# A minibinder for a Fis family transcriptional regulator

The surface our binder covers has two parts, a helix and the edge of a neighbouring β-sheet. It belongs to a Fis family transcriptional regulator from Colwelliaceae.

Target sequence: MNKQDKKFEKELIKALTHCCEQFKPEVDGFEWLTHTLNFSNIQQSIRIICVFESNIQLSNAIDKDDLTRMSNALVDCLKQLGITIKKPTQHIIFDSEENCDASHQGNWQQRLSEQYS

Starting binder, 70 residues: VVVEVLVTDGDDVHYEEYEVEEEPEGVVLEVETARRDRNGRPPLVLVAVVWLNENGEYQYQYFFKFPKRQ

Predicted structure:
Amino acid sequence: MNKQDKKFEKELIKALTHCCEQFKPEVDGFEWLTHTLNFSNIQQSIRIICVFESNIQLSNAIDKDDLTRMSNALVDCLKQLGITIKKPTQHIIFDSEENCDASHQGNWQQRLSEQYS
Amino acid sequence: VVVEVLVTDGDDVHYEEYEVEEEPEGVVLEVETARRDRNGRPPLVLVAVVWLNENGEYQYQYFFKFPKRQ
Repeated sequence: MNKQDKKFEKELIKALTHCCEQFKPEVDGFEWLTHTLNFSNIQQSIRIICVFESNIQLSNAIDKDDLTRMSNALVDCLKQLGITIKKPTQHIIFDSEENCDASHQGNWQQRLSEQYS
Repeated sequence: VVVEVLVTDGDDVHYEEYEVEEEPEGVVLEVETARRDRNGRPPLVLVAVVWLNENGEYQYQYFFKFPKRQ
């Protein structure tokens, strides 16, 4: 990685840490998130995958508009880093451990590479 | 071989170097960094996973996890 890429990812980690800390007290079932990106085209390639424990909790989060709030916060976070997201549903992804167990036997490395790379 | 991964220490985010053996497949490094808050609660955990891809390039994945509460 070059020096600019290292600096960007450091600022991204810093920003995502703050976002996660805001989500924890407000969003039941939210377990973890991760990001994927290609440094040759950060704007088009960046994805943030937010993972819930179960599909019931994910459905409850939809009903409470928690997913919309998370998406807006993450879009604002990326905007502060100079990344403008035009279609949040293409970049902010919501998933669950239950889905990964059903489709990929709990193998997140495989699921992330197949569906979100 | 030495890889660099981002680690957290409170508000500070910086690169640290780790020596790893080259593996033709699979995870070569998984590191967990955490700082407990002032109340001793389980903190947000940053997990860095590093592996060698088919092109001989090291790949990095960062996970932001909350330890489960009992």

Binder L6, V13, L44 and L46 lie against the target helix around I13 and T17. The binder's fifth strand, Q61 to K65, runs alongside target E31 to H35. Every structure and outcome here is computed rather than measured. Each mutant is built on the best design so far, the incumbent, and compared with it.

## P42E + Q61Y

Binder P42, in a loop, hydrogen-bonds through its backbone to target K24, while Q61 bonds to target T34 and the H35 backbone. The mutant ranks far worse, with no reliable placement on the target. Tyrosine may be too bulky to reproduce glutamine's bonds, or the loop may need proline's rigidity.

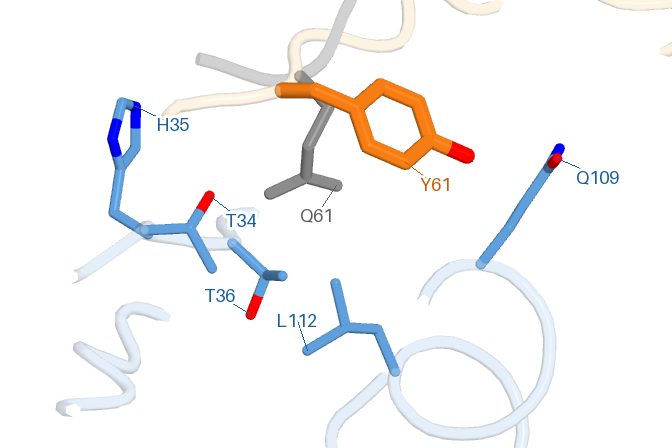
Q61Y is overlaid on the incumbent's pose near target T34 and H35, with the old side chain gray, the new orange and target residues blue. In every panel, a dashed line is a polar contact in that particular model; the text follows the consensus of the predictions, so the two can differ.

## L46P + F66M

Strand residue L46 touches target I13, and loop residue F66 rests on target C20, K24 and F30. Predicted affinity is lower. Methionine preserves the contacts at 66, but proline loses I13 and suits strands poorly, making it the likelier cause.

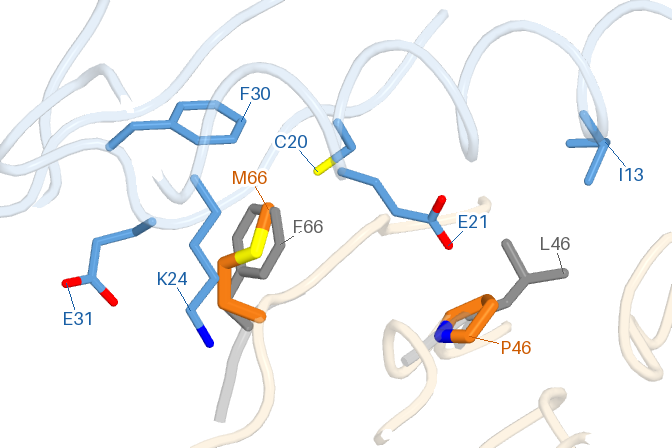
F66M and L46P are shown with target I13, C20, K24 and F30.

## E4T + K65F

Binder E4 forms a salt bridge with target K6, and binder K65 lies against target W32. The result is a large predicted loss, and the pose becomes uncertain. Both substitutions remove a charge, and either could be responsible.

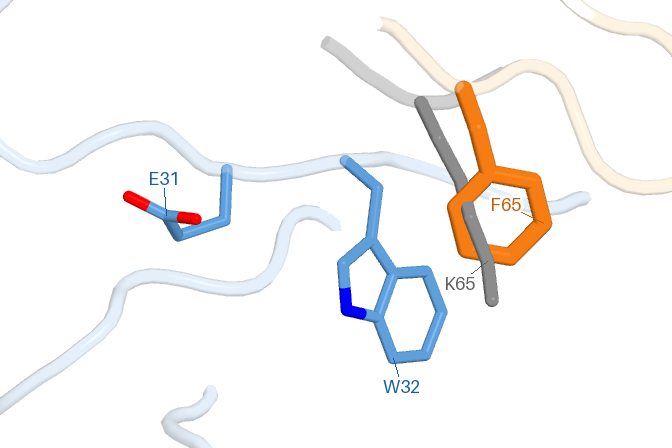
K65F is overlaid on the incumbent's pose beside target E31 and W32.

## Y15L + V27D

Binder Y15 rests on target K6 and hydrogen-bonds to its backbone, while V27 only grazes target Q109. The ranking hardly moves, so the incumbent stays. Leucine still touches K6, and aspartate bonds to Q109, perhaps offsetting the lost tyrosine bond and the E4 salt bridge, which also disappears.

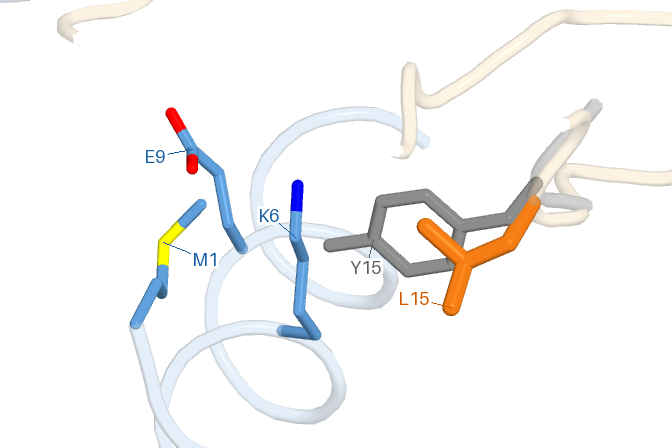
Y15L is shown with target M1, K6 and E9.

## N53D + K65R

Binder N53 has no lasting target contact, and K65 leans on target W32. This mutant ranks better and becomes the incumbent. D53 remains out of contact, R65 only brushes target E31 and W32, and binder R35 now meets target T17. These contacts do not readily explain the gain.

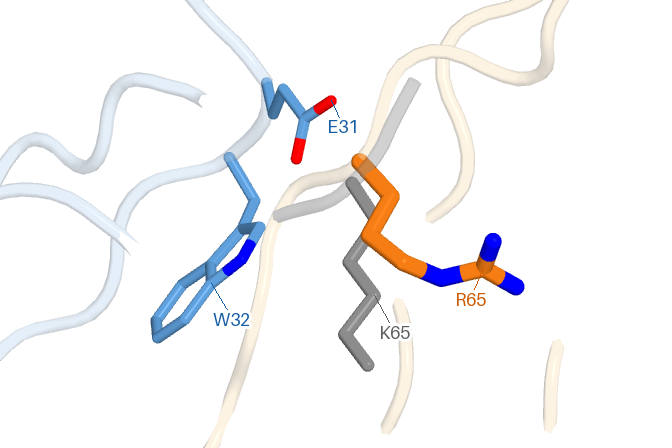
K65R is shown beside target E31 and W32.

## H14D + P42W

Binder H14 skims target K10, and P42 is the loop proline that started out bonded to target K24. The mutant ranks far lower and yields no dependable pose. Losing proline may alter the loop, though aspartate, a poor strand former, could also be to blame.

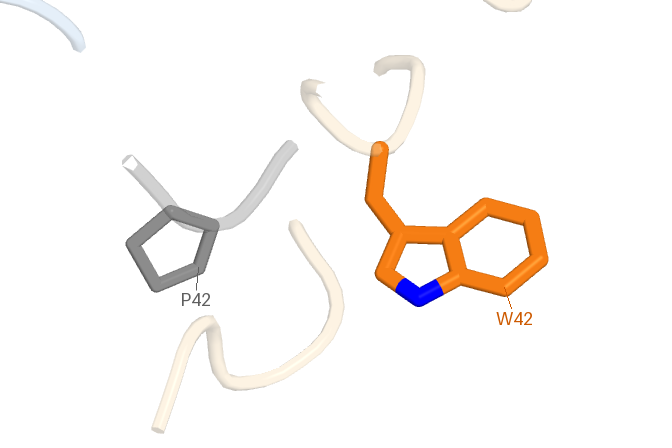
P42W is overlaid on the incumbent's pose, with no target residue close enough to draw.

## V13N + F66V

Binder V13 sits against target I13 and K14, while F66 covers target C20, K24 and F30. The modelled interaction gets much weaker. Asparagine shifts to target K10, bonding to its backbone, and valine no longer reaches C20. Binder L46 loses I13 too, so thinner hydrophobic packing is a plausible cause.

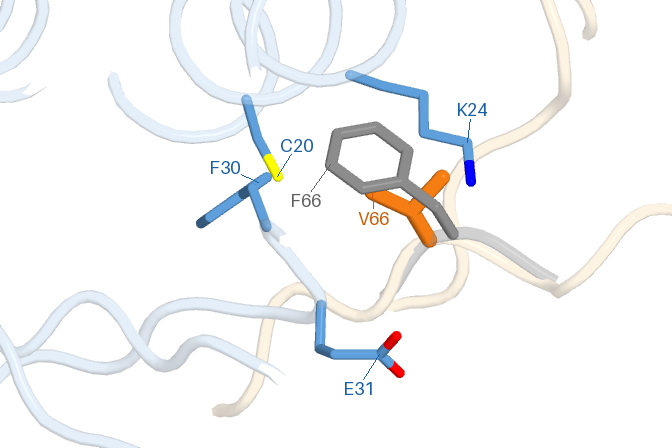
F66V is shown with target C20, K24, F30 and E31.

## F64L + R65K

Binder F64 bridges helix and sheet, touching target I13, L16, T17, C20 and L33, while R65 has only glancing contact with target E31 and W32. We get a predicted gain, and both substitutions carry forward.

Leucine keeps L16, C20 and the backbone pairing with L33. The restored lysine settles on W32, and binder R41 gains a salt bridge to target E21. Leucine may fit this groove more comfortably despite touching less, but its effect is not isolated.

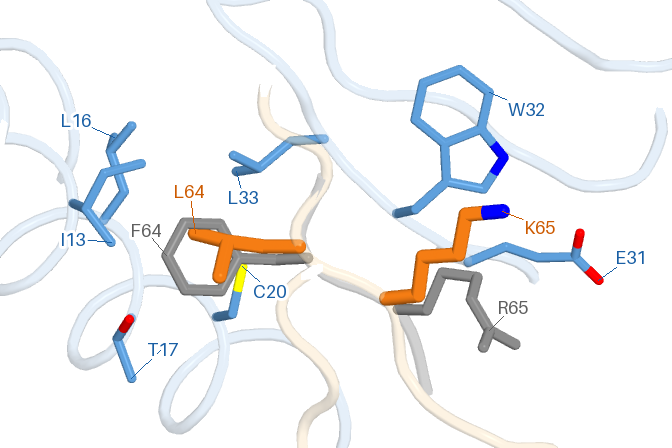
F64L and R65K are shown with target L16, C20, W32 and L33.

## V3L + V45Y

Neither of these binder strand positions touches the target consistently. The mutant ranks about level, and the incumbent stands. The larger side chains also make no steady contact, which probably explains the tolerance.

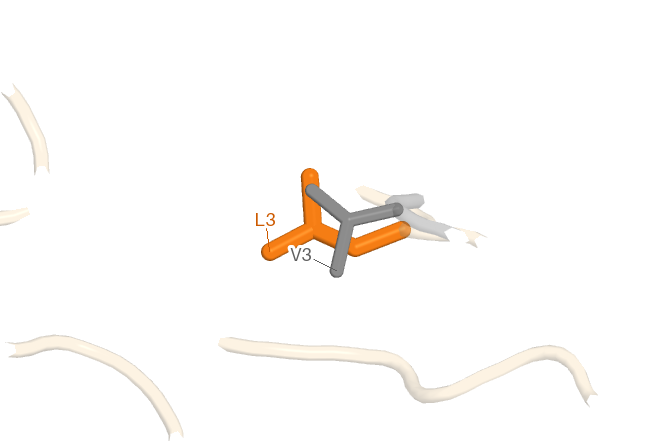
V3L is shown with no target residue near enough to draw.

## F63Y + K65F

Binder F63 contacts target W32, T34 and L112, and K65 shares W32. The ranking drops steeply, with no trustworthy pose. K65F has now featured in two large losses, suggesting that a rigid ring fits poorly where lysine can bend along W32 near the acidic E31. It has not been tested alone, however.

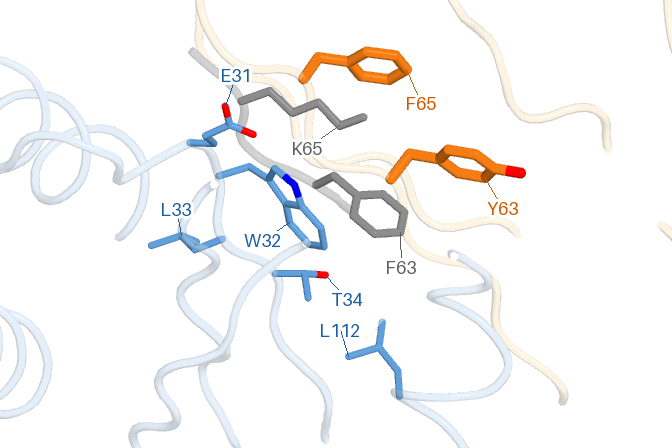
F63Y and K65F are overlaid on the incumbent's pose near target E31, W32, T34 and L112.

## H14R + Y15V

Binder H14 lightly touches target K10, and Y15 both contacts and hydrogen-bonds to target K6. This pair ranks lower. Arginine still only grazes K10, while valine keeps the K6 contact without the bond. Since the Y15L mutant also lacked that bond and held its rank, valine's smaller size or a positive charge near K10 may matter more.

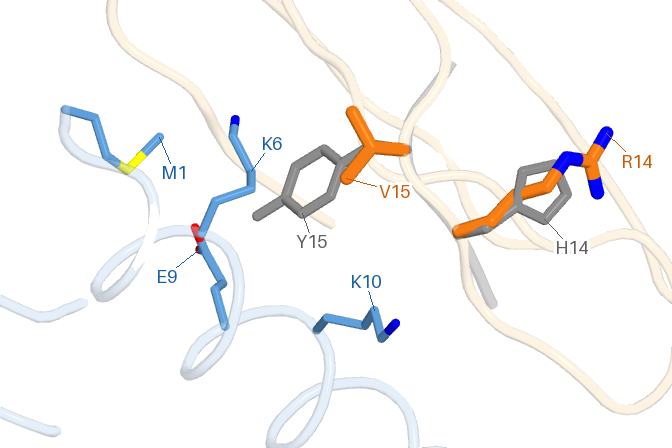
Y15V and H14R are shown with target K6, E9 and K10.

## L64P + K68R

Binder L64 nestles among target L16, C20 and L33 and pairs with the L33 backbone. K68 forms salt bridges with target E31 and E53. Predicted affinity is far lower, and no convincing pose emerges. Arginine retains the charge, so suspicion falls on proline, which lacks the backbone NH used in strand pairing.

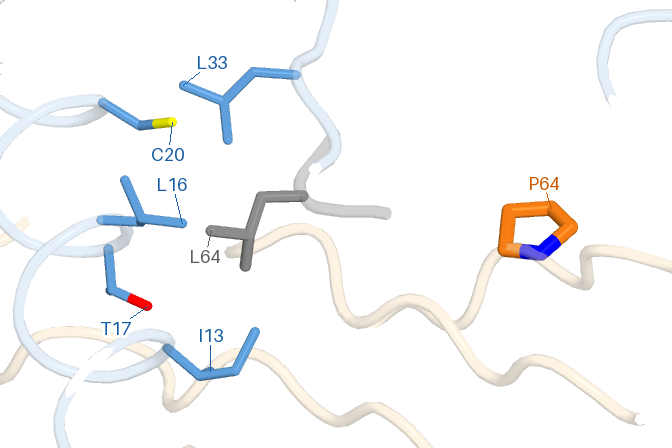
L64P is overlaid on the incumbent's pose among target L16, C20 and L33.

## V13E + L46V

Binder V13 and L46 both touch target I13, and V13 also meets target K14. The mutant ranks much worse. Glutamate retains only K14, valine falls out of steady contact, and the salt bridges from binder R35 and R41 to target E21 vanish. Uncovering the hydrophobic I13 is probably costly.

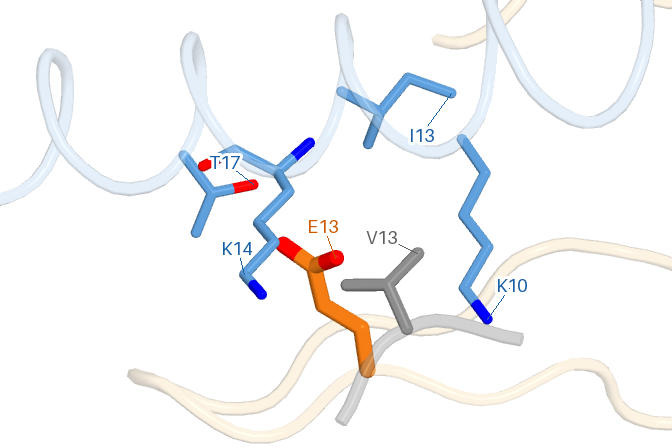
V13E is shown with target K10, I13, K14 and T17.

## P42I + L46Y

In the current incumbent, P42 has no persistent target contact, while L46 still touches target I13. A large predicted loss follows, with the binder's placement unresolved. Tyrosine may crowd the helix, or the loop may depend on proline for its shape.

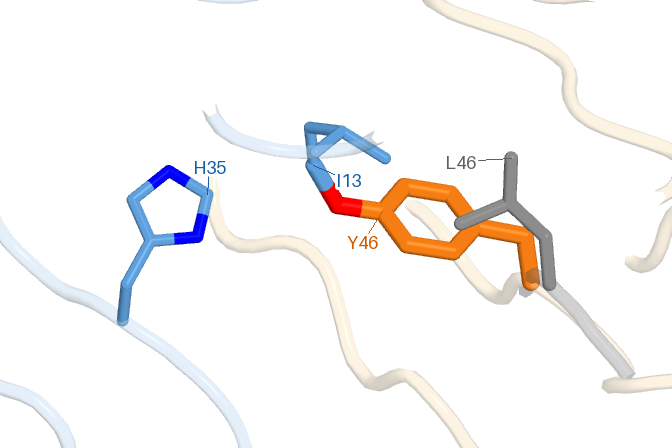
L46Y is shown near target I13 and H35.

## R41Q + F63S

Binder R41 makes a salt bridge with target E21, and F63 lies across target W32, T34 and L112. Predicted affinity is essentially unchanged, so neither substitution is kept. Glutamine just brushes E21, while serine still touches W32 and hydrogen-bonds to T34. That polar contact may compensate for the missing ring.

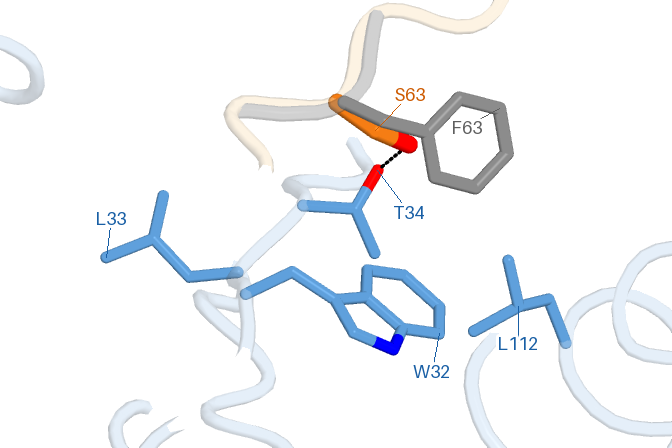
F63S is shown with target W32, T34 and L112.

## T8L + P43L

Both positions lie in binder strands, without steady target contacts. The modelled interaction gets stronger, and this mutant takes over. L8 just reaches target T17, L43 has no lasting contact, and the R41–E21 and K68–E53 salt bridges from binder to target are lost. The contacts explain little, though replacing proline might steady the fourth strand.

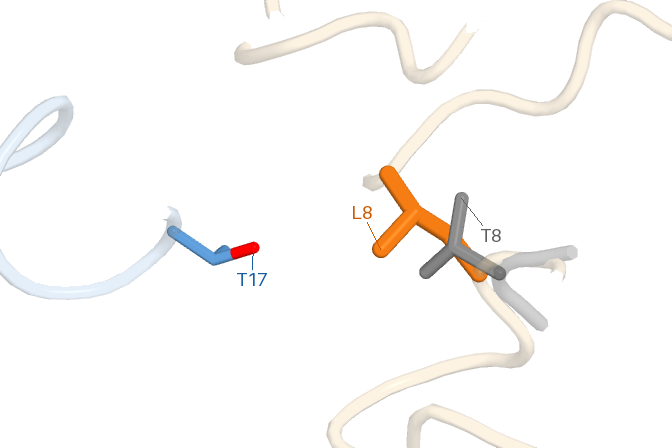
T8L is shown beside target T17.

## The resulting design

That mutant is the overall best, carrying T8L + P43L + N53D + F64L. It ranks far better than the start, and its interface is predicted with confidence.

Final sequence: VVVEVLVLDGDDVHYEEYEVEEEPEGVVLEVETARRDRNGRPLLVLVAVVWLDENGEYQYQYFLKFPKRQ

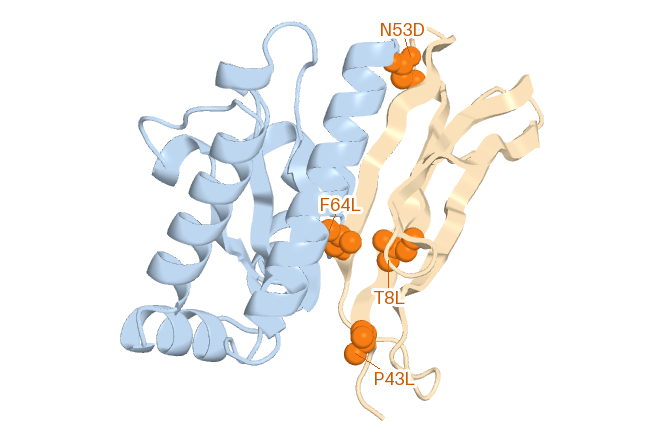
The whole final complex has the target in pale blue, the binder in pale orange and side chains that differ from the start as orange spheres.

## What this target wants

The predictions favor a binder strand paired with the target's sheet edge, with backbone bonds from binder 62, 64 and 66 to target T34, L33 and E31. Alongside it, they favor hydrophobic cover on the helix: binder L6, V13, L46 and Y62 around target I13, L44 on T17 and C20, leucine at 64 between helix and sheet, and a large nonpolar residue at 66 reaching C20 and F30.

At the margins, the best design keeps binder Q61 bonded to target T34 and H35, a flexible K65 on W32, E4 and Y15 at K6, and R35 paired with E21. Position 63 appears to accept serine, and several outer salt bridges seem dispensable.

Because substitutions came in pairs, the warnings are inferences. The predictions disfavor proline at binder 46 or 64, polar residues at 13, phenylalanine at 65, and replacing either P42 or L46.